The target is a metalloregulator of the ArsR/SmtB transcription factor family.

Target sequence: MQLAPTDVFKSLADDTRLRITLLIASADELCVCELTESLQTSQPKISRHLSLLRSTGLLLDRRQGQWVYYRLHPQLPVWVLNILQQTLAANQQWLADDLQRLQAMPRGPLNQPVCN

Starting nanobody, numbered sequentially along the chain: QVQLVESGGGLVQAGGSLRLSCAASGFLNRGSTMHWYRQAPGKEREWVAAITLLIGYTHYADSVKGRFTISRDNAKNTVYLQMNSLKPEDTAVYYCNVRNWEDEAGPDTYWGQGTQVTVSA

Predicted structure:
Amino acid sequence: MQLAPTDVFKSLADDTRLRITLLIASADELCVCELTESLQTSQPKISRHLSLLRSTGLLLDRRQGQWVYYRLHPQLPVWVLNILQQTLAANQQWLADDLQRLQAMPRGPLNQPVCN
Amino acid sequence: QVQLVESGGGLVQAGGSLRLSCAASGFLNRGSTMHWYRQAPGKEREWVAAITLLIGYTHYADSVKGRFTISRDNAKNTVYLQMNSLKPEDTAVYYCNVRNWEDEAGPDTYWGQGTQVTVSA
Repeated sequence: MQLAPTDVFKSLADDTRLRITLLIASADELCVCELTESLQTSQPKISRHLSLLRSTGLLLDRRQGQWVYYRLHPQLPVWVLNILQQTLAANQQWLADDLQRLQAMPRGPLNQPVCN
Repeated sequence: QVQLVESGGGLVQAGGSLRLSCAASGFLNRGSTMHWYRQAPGKEREWVAAITLLIGYTHYADSVKGRFTISRDNAKNTVYLQMNSLKPEDTAVYYCNVRNWEDEAGPDTYWGQGTQVTVSA
């Protein structure tokens, strides 16, 4: 997969989109409900940002029942993965409240999210 | 194809410690997450802990927080579960798991065969 650096940085040059991308990078995959709870932001706003991240090629979605899950695109080039890794590692305090809310969410016995 | 092999299980007294290993062979996507699950006899399998391979971010079930530590050695393609302050209710077969995203079709899920942990009173 080839991604233009300008497209990657343009997609990440938004507070909400960067937070979404880093939260997903901290996990296997995240449901839209997990992102809305973590970021305390409306589902329509989160869904719009996810659509932009998906169209850029940063995220991949899958549907399971009525839920949509997002993860980092499996074909992301190493330079993109390294940027995300270094950004998250160096900026955990900036994301701390979002991570805390994500980690406090109730989960089923198989670690599945409990979304309403 | 990914193969997962767990080791390090055994019999231990309550309050003791064990360290489980999960060695992976084959290709693992850097964005994958390795998990530990456990299943006690007659009970449903339950999630225990996870670590992301890209950044090493860890997550734990409430029942094991503060007692268990998951870690990784990417050079050996191995994930560990350090289990301290073990209790009889930790008795189970422990399974390693990964959902490995090789392409856009969806994840391939791989399980190890499991390793028995028995904690005596």

Every structure and binding outcome here is a computed prediction, with no experimental measurement behind it.

The first variant, p.Ile55Asp in CDR2, sharply reduced predicted binding relative to the starting design. Ile55 had rested against the target's Ser26, Gln85 and Leu88, and with aspartate the complex could not be modelled reliably. A charged carboxylate is costly to bury beside a leucine, which may explain the loss.

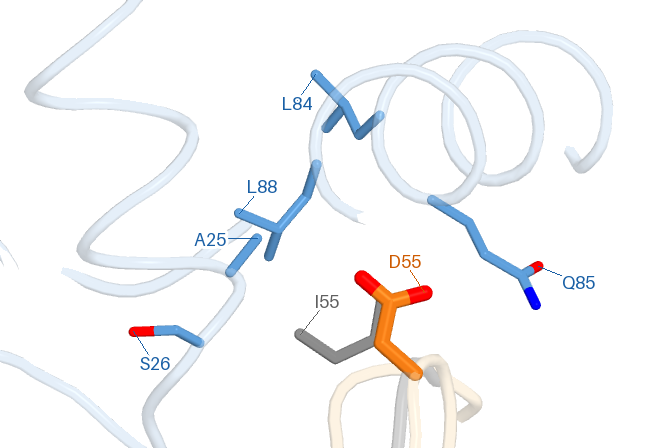
The p.Ile55Asp variant laid onto the earlier pose near target Ser26, Gln85 and Leu88, with the old side chain gray, the new one orange and target residues blue. Here and below, any dashes link polar atoms that lie close in one sampled model; the text goes by what most predictions agree on, which may be fewer bonds.

With p.Arg30Ile/p.Thr52Asn, the nanobody came out behind in the prediction. In CDR1, isoleucine kept Arg30's contact with target Leu81 but could not replace its hydrogen bonds to Asn82 and Gln85. In CDR2, Asn52 bonded to the backbone of target Ala25 but gave up threonine's contact with Ala27. The pose also moved, and either substitution could have been responsible.

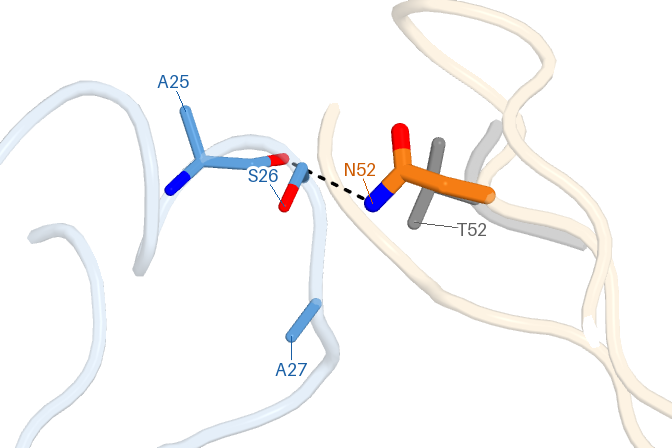
Position 52 in p.Thr52Asn, beside target Ala25, Ser26 and Ala27.

The CDR2 pair p.Leu54Ile/p.Tyr57Leu reduced predicted binding greatly. Leu54 had lain against target Leu81 and Gln85, while Tyr57 had touched Ser26 and Leu99 and hydrogen-bonded to Gln103. Both replacements were hydrophobic, yet no dependable pose emerged, hinting that shape mattered here too.

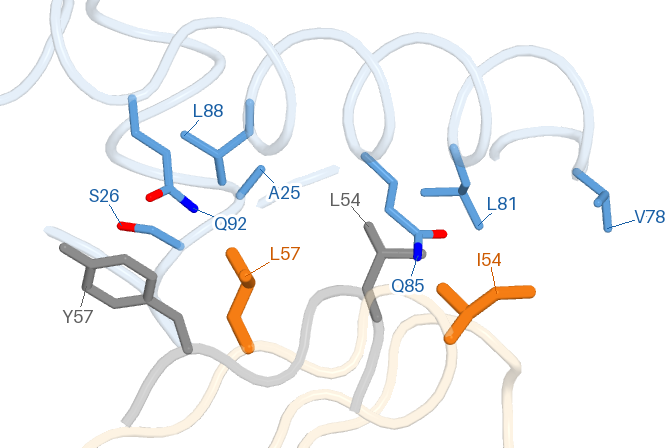
The p.Leu54Ile/p.Tyr57Leu substitutions near target Ser26, Leu81, Gln85 and Leu88.

Next came p.Ile55Ala/p.His59Phe, which fell far behind in the prediction. Alanine removed most of the side chain that had met target Leu88, and phenylalanine could not make His59's hydrogen bond to the target's Ser26 backbone. The binder's placement was too uncertain to say which loss mattered more.

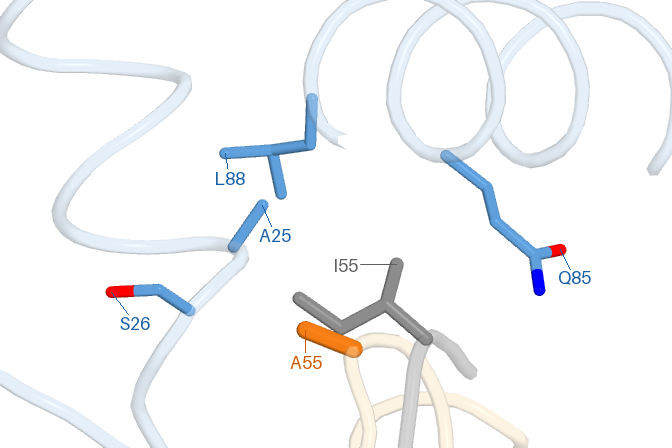
Position 55 in p.Ile55Ala, with target Ser26, Gln85 and Leu88.

Predicted binding was improved by p.Gly31Leu in CDR1. Glycine had only grazed target Arg71, whereas leucine settled against Leu72 and Pro74, probably covering a nonpolar patch that had gone unused. The binder also gained backbone hydrogen bonds from Thr58 to target Gln103 and from Asp103 to target Arg71. This variant became the best design so far.

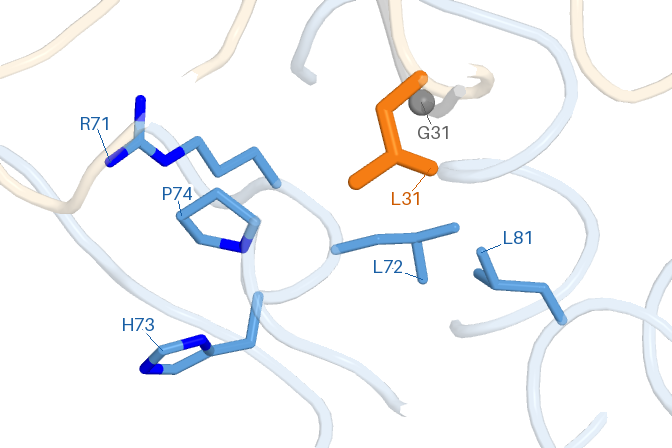
The p.Gly31Leu substitution beside target Arg71, Leu72 and Pro74.

On that background, the CDR3 variant p.Asp103Tyr/p.Pro107Ile showed a large drop in predicted binding. Tyr103 reached target His73 and Gln75 but lost the backbone bond to Arg71. Ile107 met target Arg62, where proline had only skimmed Arg71. The new contacts apparently did not make up for disturbances elsewhere, including the loss of binder Thr58's bond.

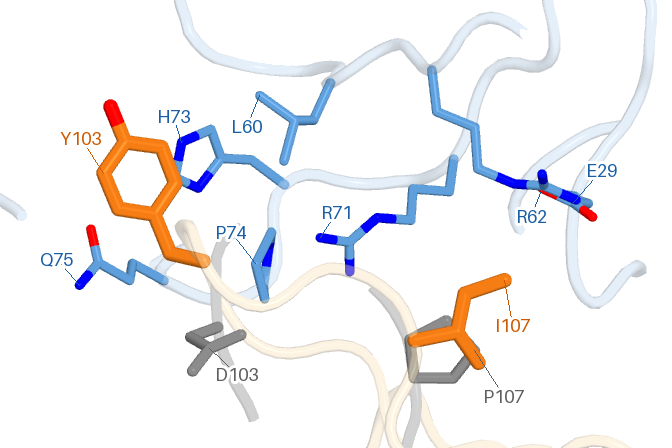
The p.Asp103Tyr/p.Pro107Ile substitutions near target Arg62, Arg71, His73 and Gln75.

The variant p.Tyr57Ile/p.Glu102Asp came out far behind in the prediction. Of tyrosine's target partners, Ser26, Leu99 and Gln103, isoleucine retained only Ser26. Position 102 in CDR3 stayed at the fringe, near target Pro74, with either acid. The lost ring looked the likelier cause, though the pair did not separate the two.

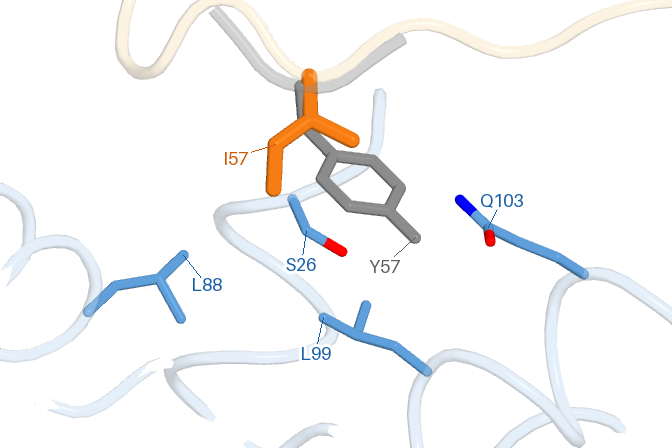
Position 57 in p.Tyr57Ile, with target Ser26, Leu99 and Gln103.

On its own, p.Arg30Glu reduced predicted binding. Arginine had laid its long chain against target Leu81 and donated hydrogen bonds to Asn82 and Gln85. The shorter, oppositely charged glutamate made neither bond and hardly reached Leu81, suggesting that the site valued both reach and hydrogen-bond donors.

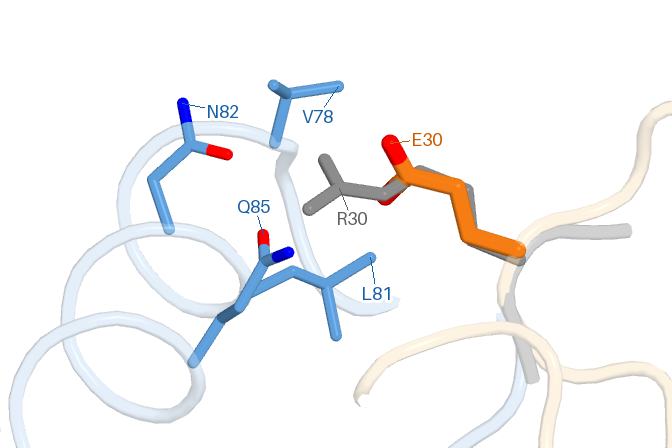
The p.Arg30Glu substitution facing target Leu81, Asn82 and Gln85.

The pair p.Thr33Ser/p.Glu102Ile came out ahead in the prediction. In CDR1, serine kept threonine's contact with target Asp28 and added a hydrogen bond, perhaps because its hydroxyl could orient more freely. Ile102 remained peripheral, near target Pro74 and Gln75, and binder Thr52 gained a bond to the target's Ser26 backbone. Neither substitution could be credited alone, and both joined Leu31 in the best design so far.

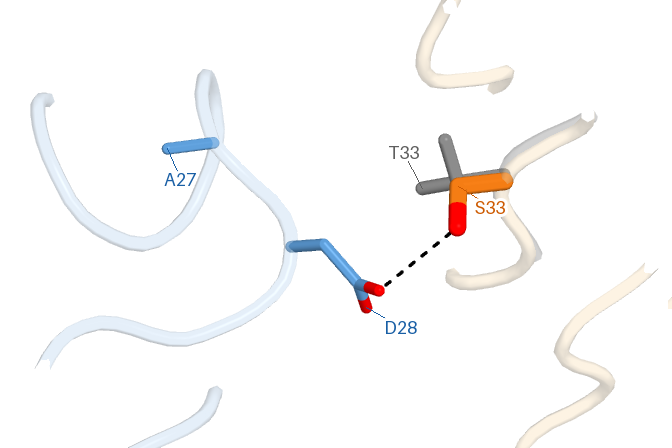
Position 33 in p.Thr33Ser, next to target Ala27 and Asp28.

Against this new baseline, p.Tyr57Lys reduced predicted binding steeply. Lysine still touched target Ser26 but lost Leu99 and Gln103, and binder Thr52 also came away from Ser26. A flexible, charged chain seemed a poor stand-in for a broad ring that may have steadied the surrounding loop.

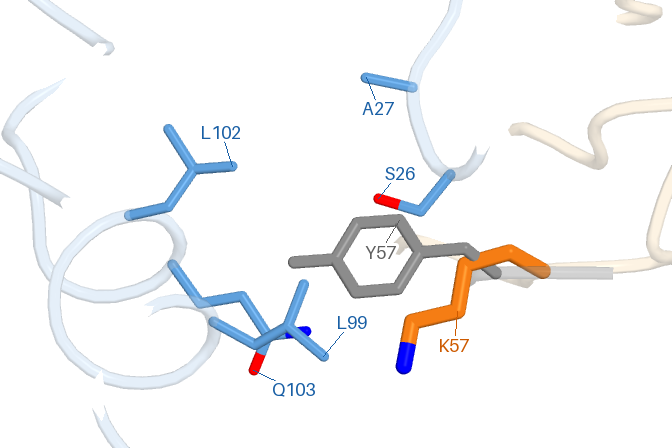
The p.Tyr57Lys substitution near target Ser26, Leu99 and Gln103.

Predicted binding was reduced with p.Thr52Ser/p.Gly106Ser. Thr52 had fitted against target Ser26, Ala27 and Asp28 while bonding to the Ser26 backbone, but serine made only glancing contact with Ala25 and Ser26. Position 106 in CDR3 stayed marginal, near target Arg71. Threonine's methyl group may have helped seat its hydroxyl, although the second substitution could have contributed.

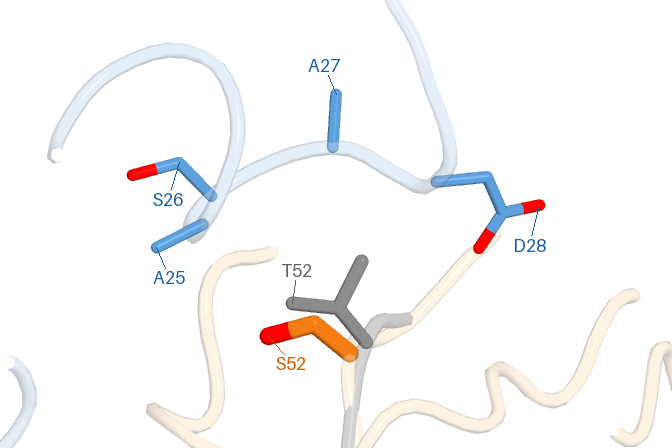
Position 52 in p.Thr52Ser, along target Ala25, Ser26, Ala27 and Asp28.

The combination p.His35Leu/p.Asp103Tyr fell well behind in the prediction. Position 35 in CDR1 only brushed target Asn111 before and after, and Tyr103 kept the backbone bond to target Arg71. Binder Ser33 lost its close fit against target Asp28, but the contacts did not explain so large a drop.

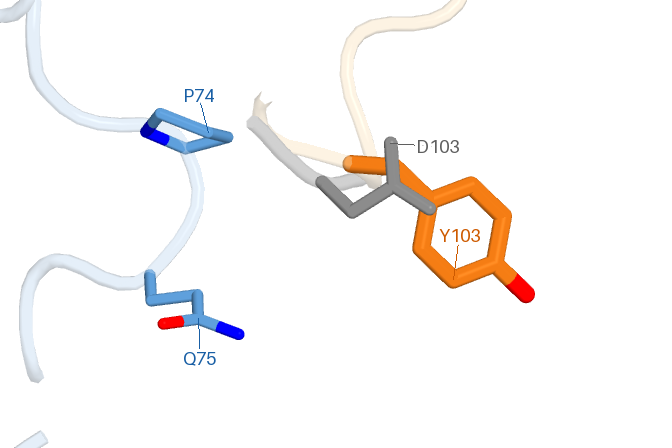
Position 103 in p.Asp103Tyr, near target Pro74 and Gln75.

For p.Ile55Tyr/p.Thr58Ala, both in CDR2, predicted binding was much reduced. Tyrosine kept target Ala25, reached Leu84 and Gln85 and bonded to the Leu81 backbone, but abandoned isoleucine's contacts with Ser26 and Leu88. Ala58 lost the backbone bond to target Gln103, and binder Arg30 and Thr52 each lost a hydrogen bond. The bulky ring may have displaced its neighbours, though its effect was not isolated.

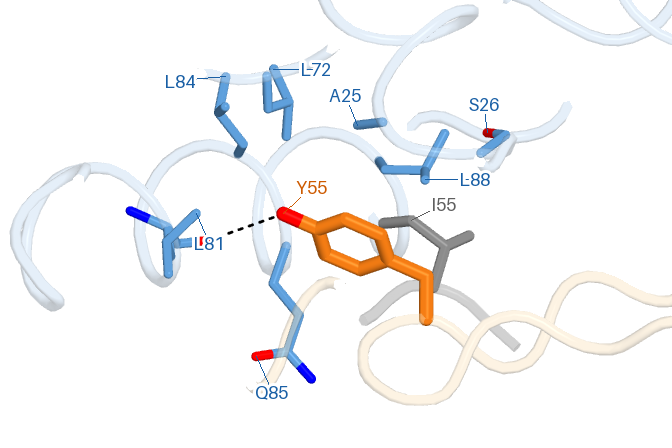
Position 55 in p.Ile55Tyr, among target Ala25, Leu81, Leu84, Gln85 and Leu88.

The variant p.Ile55Val/p.Tyr57Asn came out behind in the prediction. Valine preserved contact with target Ser26 and Leu88 and traded Ala25 for Gln85. Asparagine, like isoleucine and lysine before it, kept only target Ser26, so the missing ring was again a plausible cause.

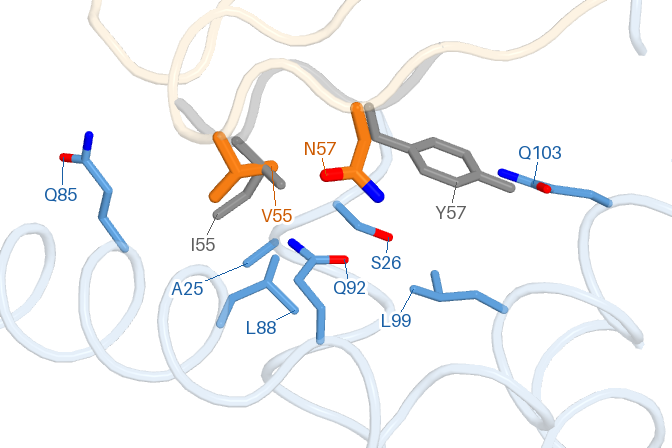
The p.Ile55Val/p.Tyr57Asn substitutions near target Ser26, Leu88, Leu99 and Gln103.

In CDR3, p.Trp101Gln/p.Ile102Phe reduced predicted binding. Trp101 had hydrogen-bonded to target Asp28 and lain against it, Glu29 and Arg71, whereas glutamine found no lasting partner. Phe102 moved in from the edge to meet target Leu72, Pro74 and Leu81. The pose shifted, however, costing binder Arg30 both hydrogen bonds and binder Leu31 its contact with target Leu72. The phenylalanine may have competed for a patch that was already occupied.

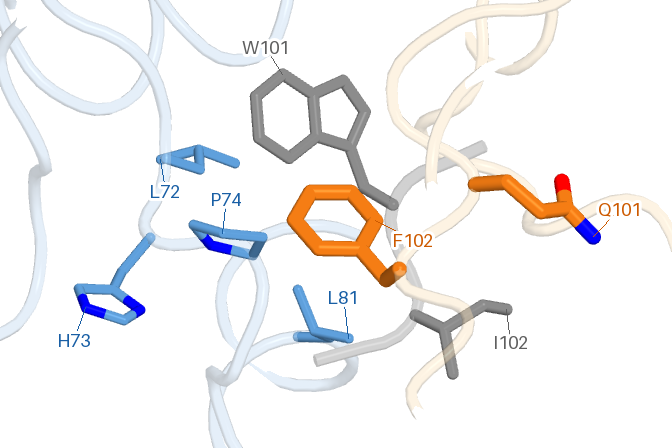
The p.Trp101Gln/p.Ile102Phe variant near target Leu72, Pro74 and Leu81, with the old binder laid onto the new pose.

Tried alone, p.Leu54Ile caused a large reduction in predicted binding. Isoleucine still touched target Leu81 but lost both the side-chain contact and the backbone hydrogen bond with Gln85. Binder Thr52 and Ile55 also loosened from target Ser26. Isoleucine branches closer to the backbone than leucine does, which may have distorted this stretch of CDR2.

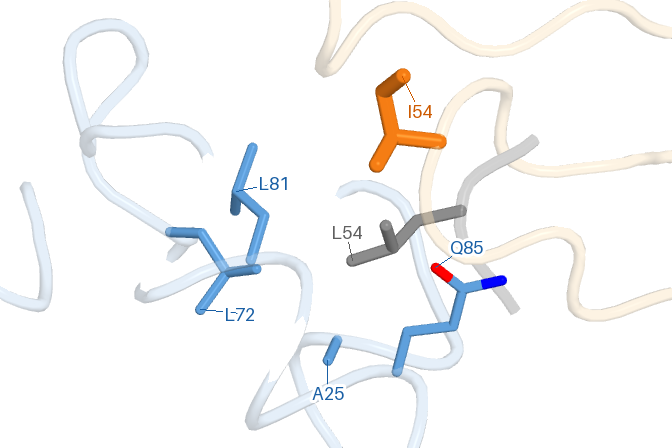
The p.Leu54Ile substitution beside target Leu81 and Gln85.

The prediction put p.Ser33Leu/p.Gly106Ile far behind. Leu33 contacted target Ala27 and Asp28 but had no hydroxyl to bond with the aspartate, and Ile106 lost even glycine's faint contact with target Arg71. Binder Thr52 lost its bond to target Ser26. Despite some new contacts elsewhere, crowding a carboxylate with a nonpolar group was a plausible cost.

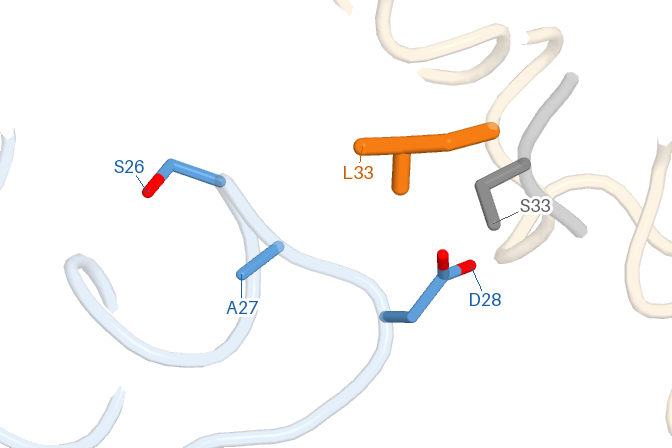
Position 33 in p.Ser33Leu, with target Ser26, Ala27 and Asp28.

With p.Ile55Met/p.Ala105Ile, predicted binding was essentially unchanged. Methionine kept isoleucine's contacts with target Ala25, Ser26 and Leu88 and added Leu84 and Gln85, while position 105 in CDR3 remained at the margin near target Arg71. A flexible hydrophobic chain appeared to fit, but the pair offered no clear gain and was not carried forward.

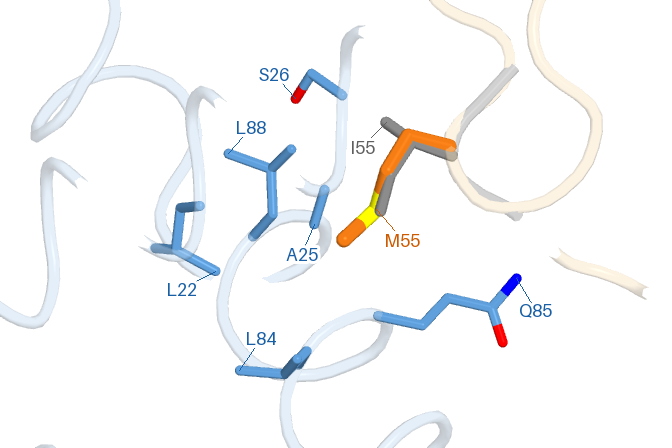
Position 55 in p.Ile55Met, among target Ala25, Ser26, Leu84, Gln85 and Leu88.

The best design overall carried p.Gly31Leu/p.Thr33Ser/p.Glu102Ile. It came out far ahead of the starting nanobody in predicted binding, with a confidently modelled interface.

Final sequence: QVQLVESGGGLVQAGGSLRLSCAASGFLNRLSSMHWYRQAPGKEREWVAAITLLIGYTHYADSVKGRFTISRDNAKNTVYLQMNSLKPEDTAVYYCNVRNWIDEAGPDTYWGQGTQVTVSA

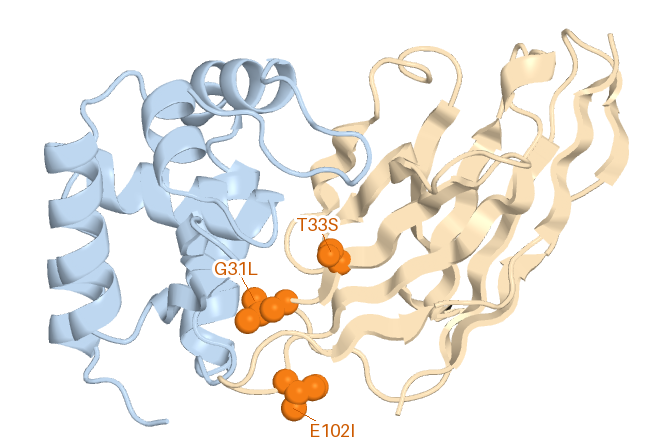
The whole final complex, with the target pale blue, the binder pale orange and the side chains that differ from the start as orange spheres.

For this target, the predictions favored a closely fitted CDR2. That meant threonine at binder position 52 along target Ser26 to Asp28, leucine at 54 against Leu81 and Gln85, a medium-sized hydrophobic residue such as isoleucine or methionine at 55 against Leu88, and tyrosine at 57 spanning Ser26, Leu99 and Gln103.

In CDR1, they favored arginine at 30 for target Asn82 and Gln85, leucine at 31 for Leu72 and Pro74, and a small hydroxyl side chain at 33 for Asp28, although serine's benefit was seen only together with binder Ile102. In CDR3, the favored design kept Trp101 and Arg99, the latter forming salt bridges with target Asp28 and Glu29. Arg99 was never varied, nor were binder Glu104 against target His73 and the framework residues Tyr37 and Trp47 against target Leu110.

The clearest things to avoid in the predictions were an acid at binder position 30 or 55, isoleucine at 54 and lysine at 57. Every other variant lacking the ring at 57 also fell behind, as did pairs that put alanine or tyrosine at 55, leucine at 33 or tyrosine at 103. Added contacts offered no predicted benefit when the existing hydrogen bonds were lost along the way.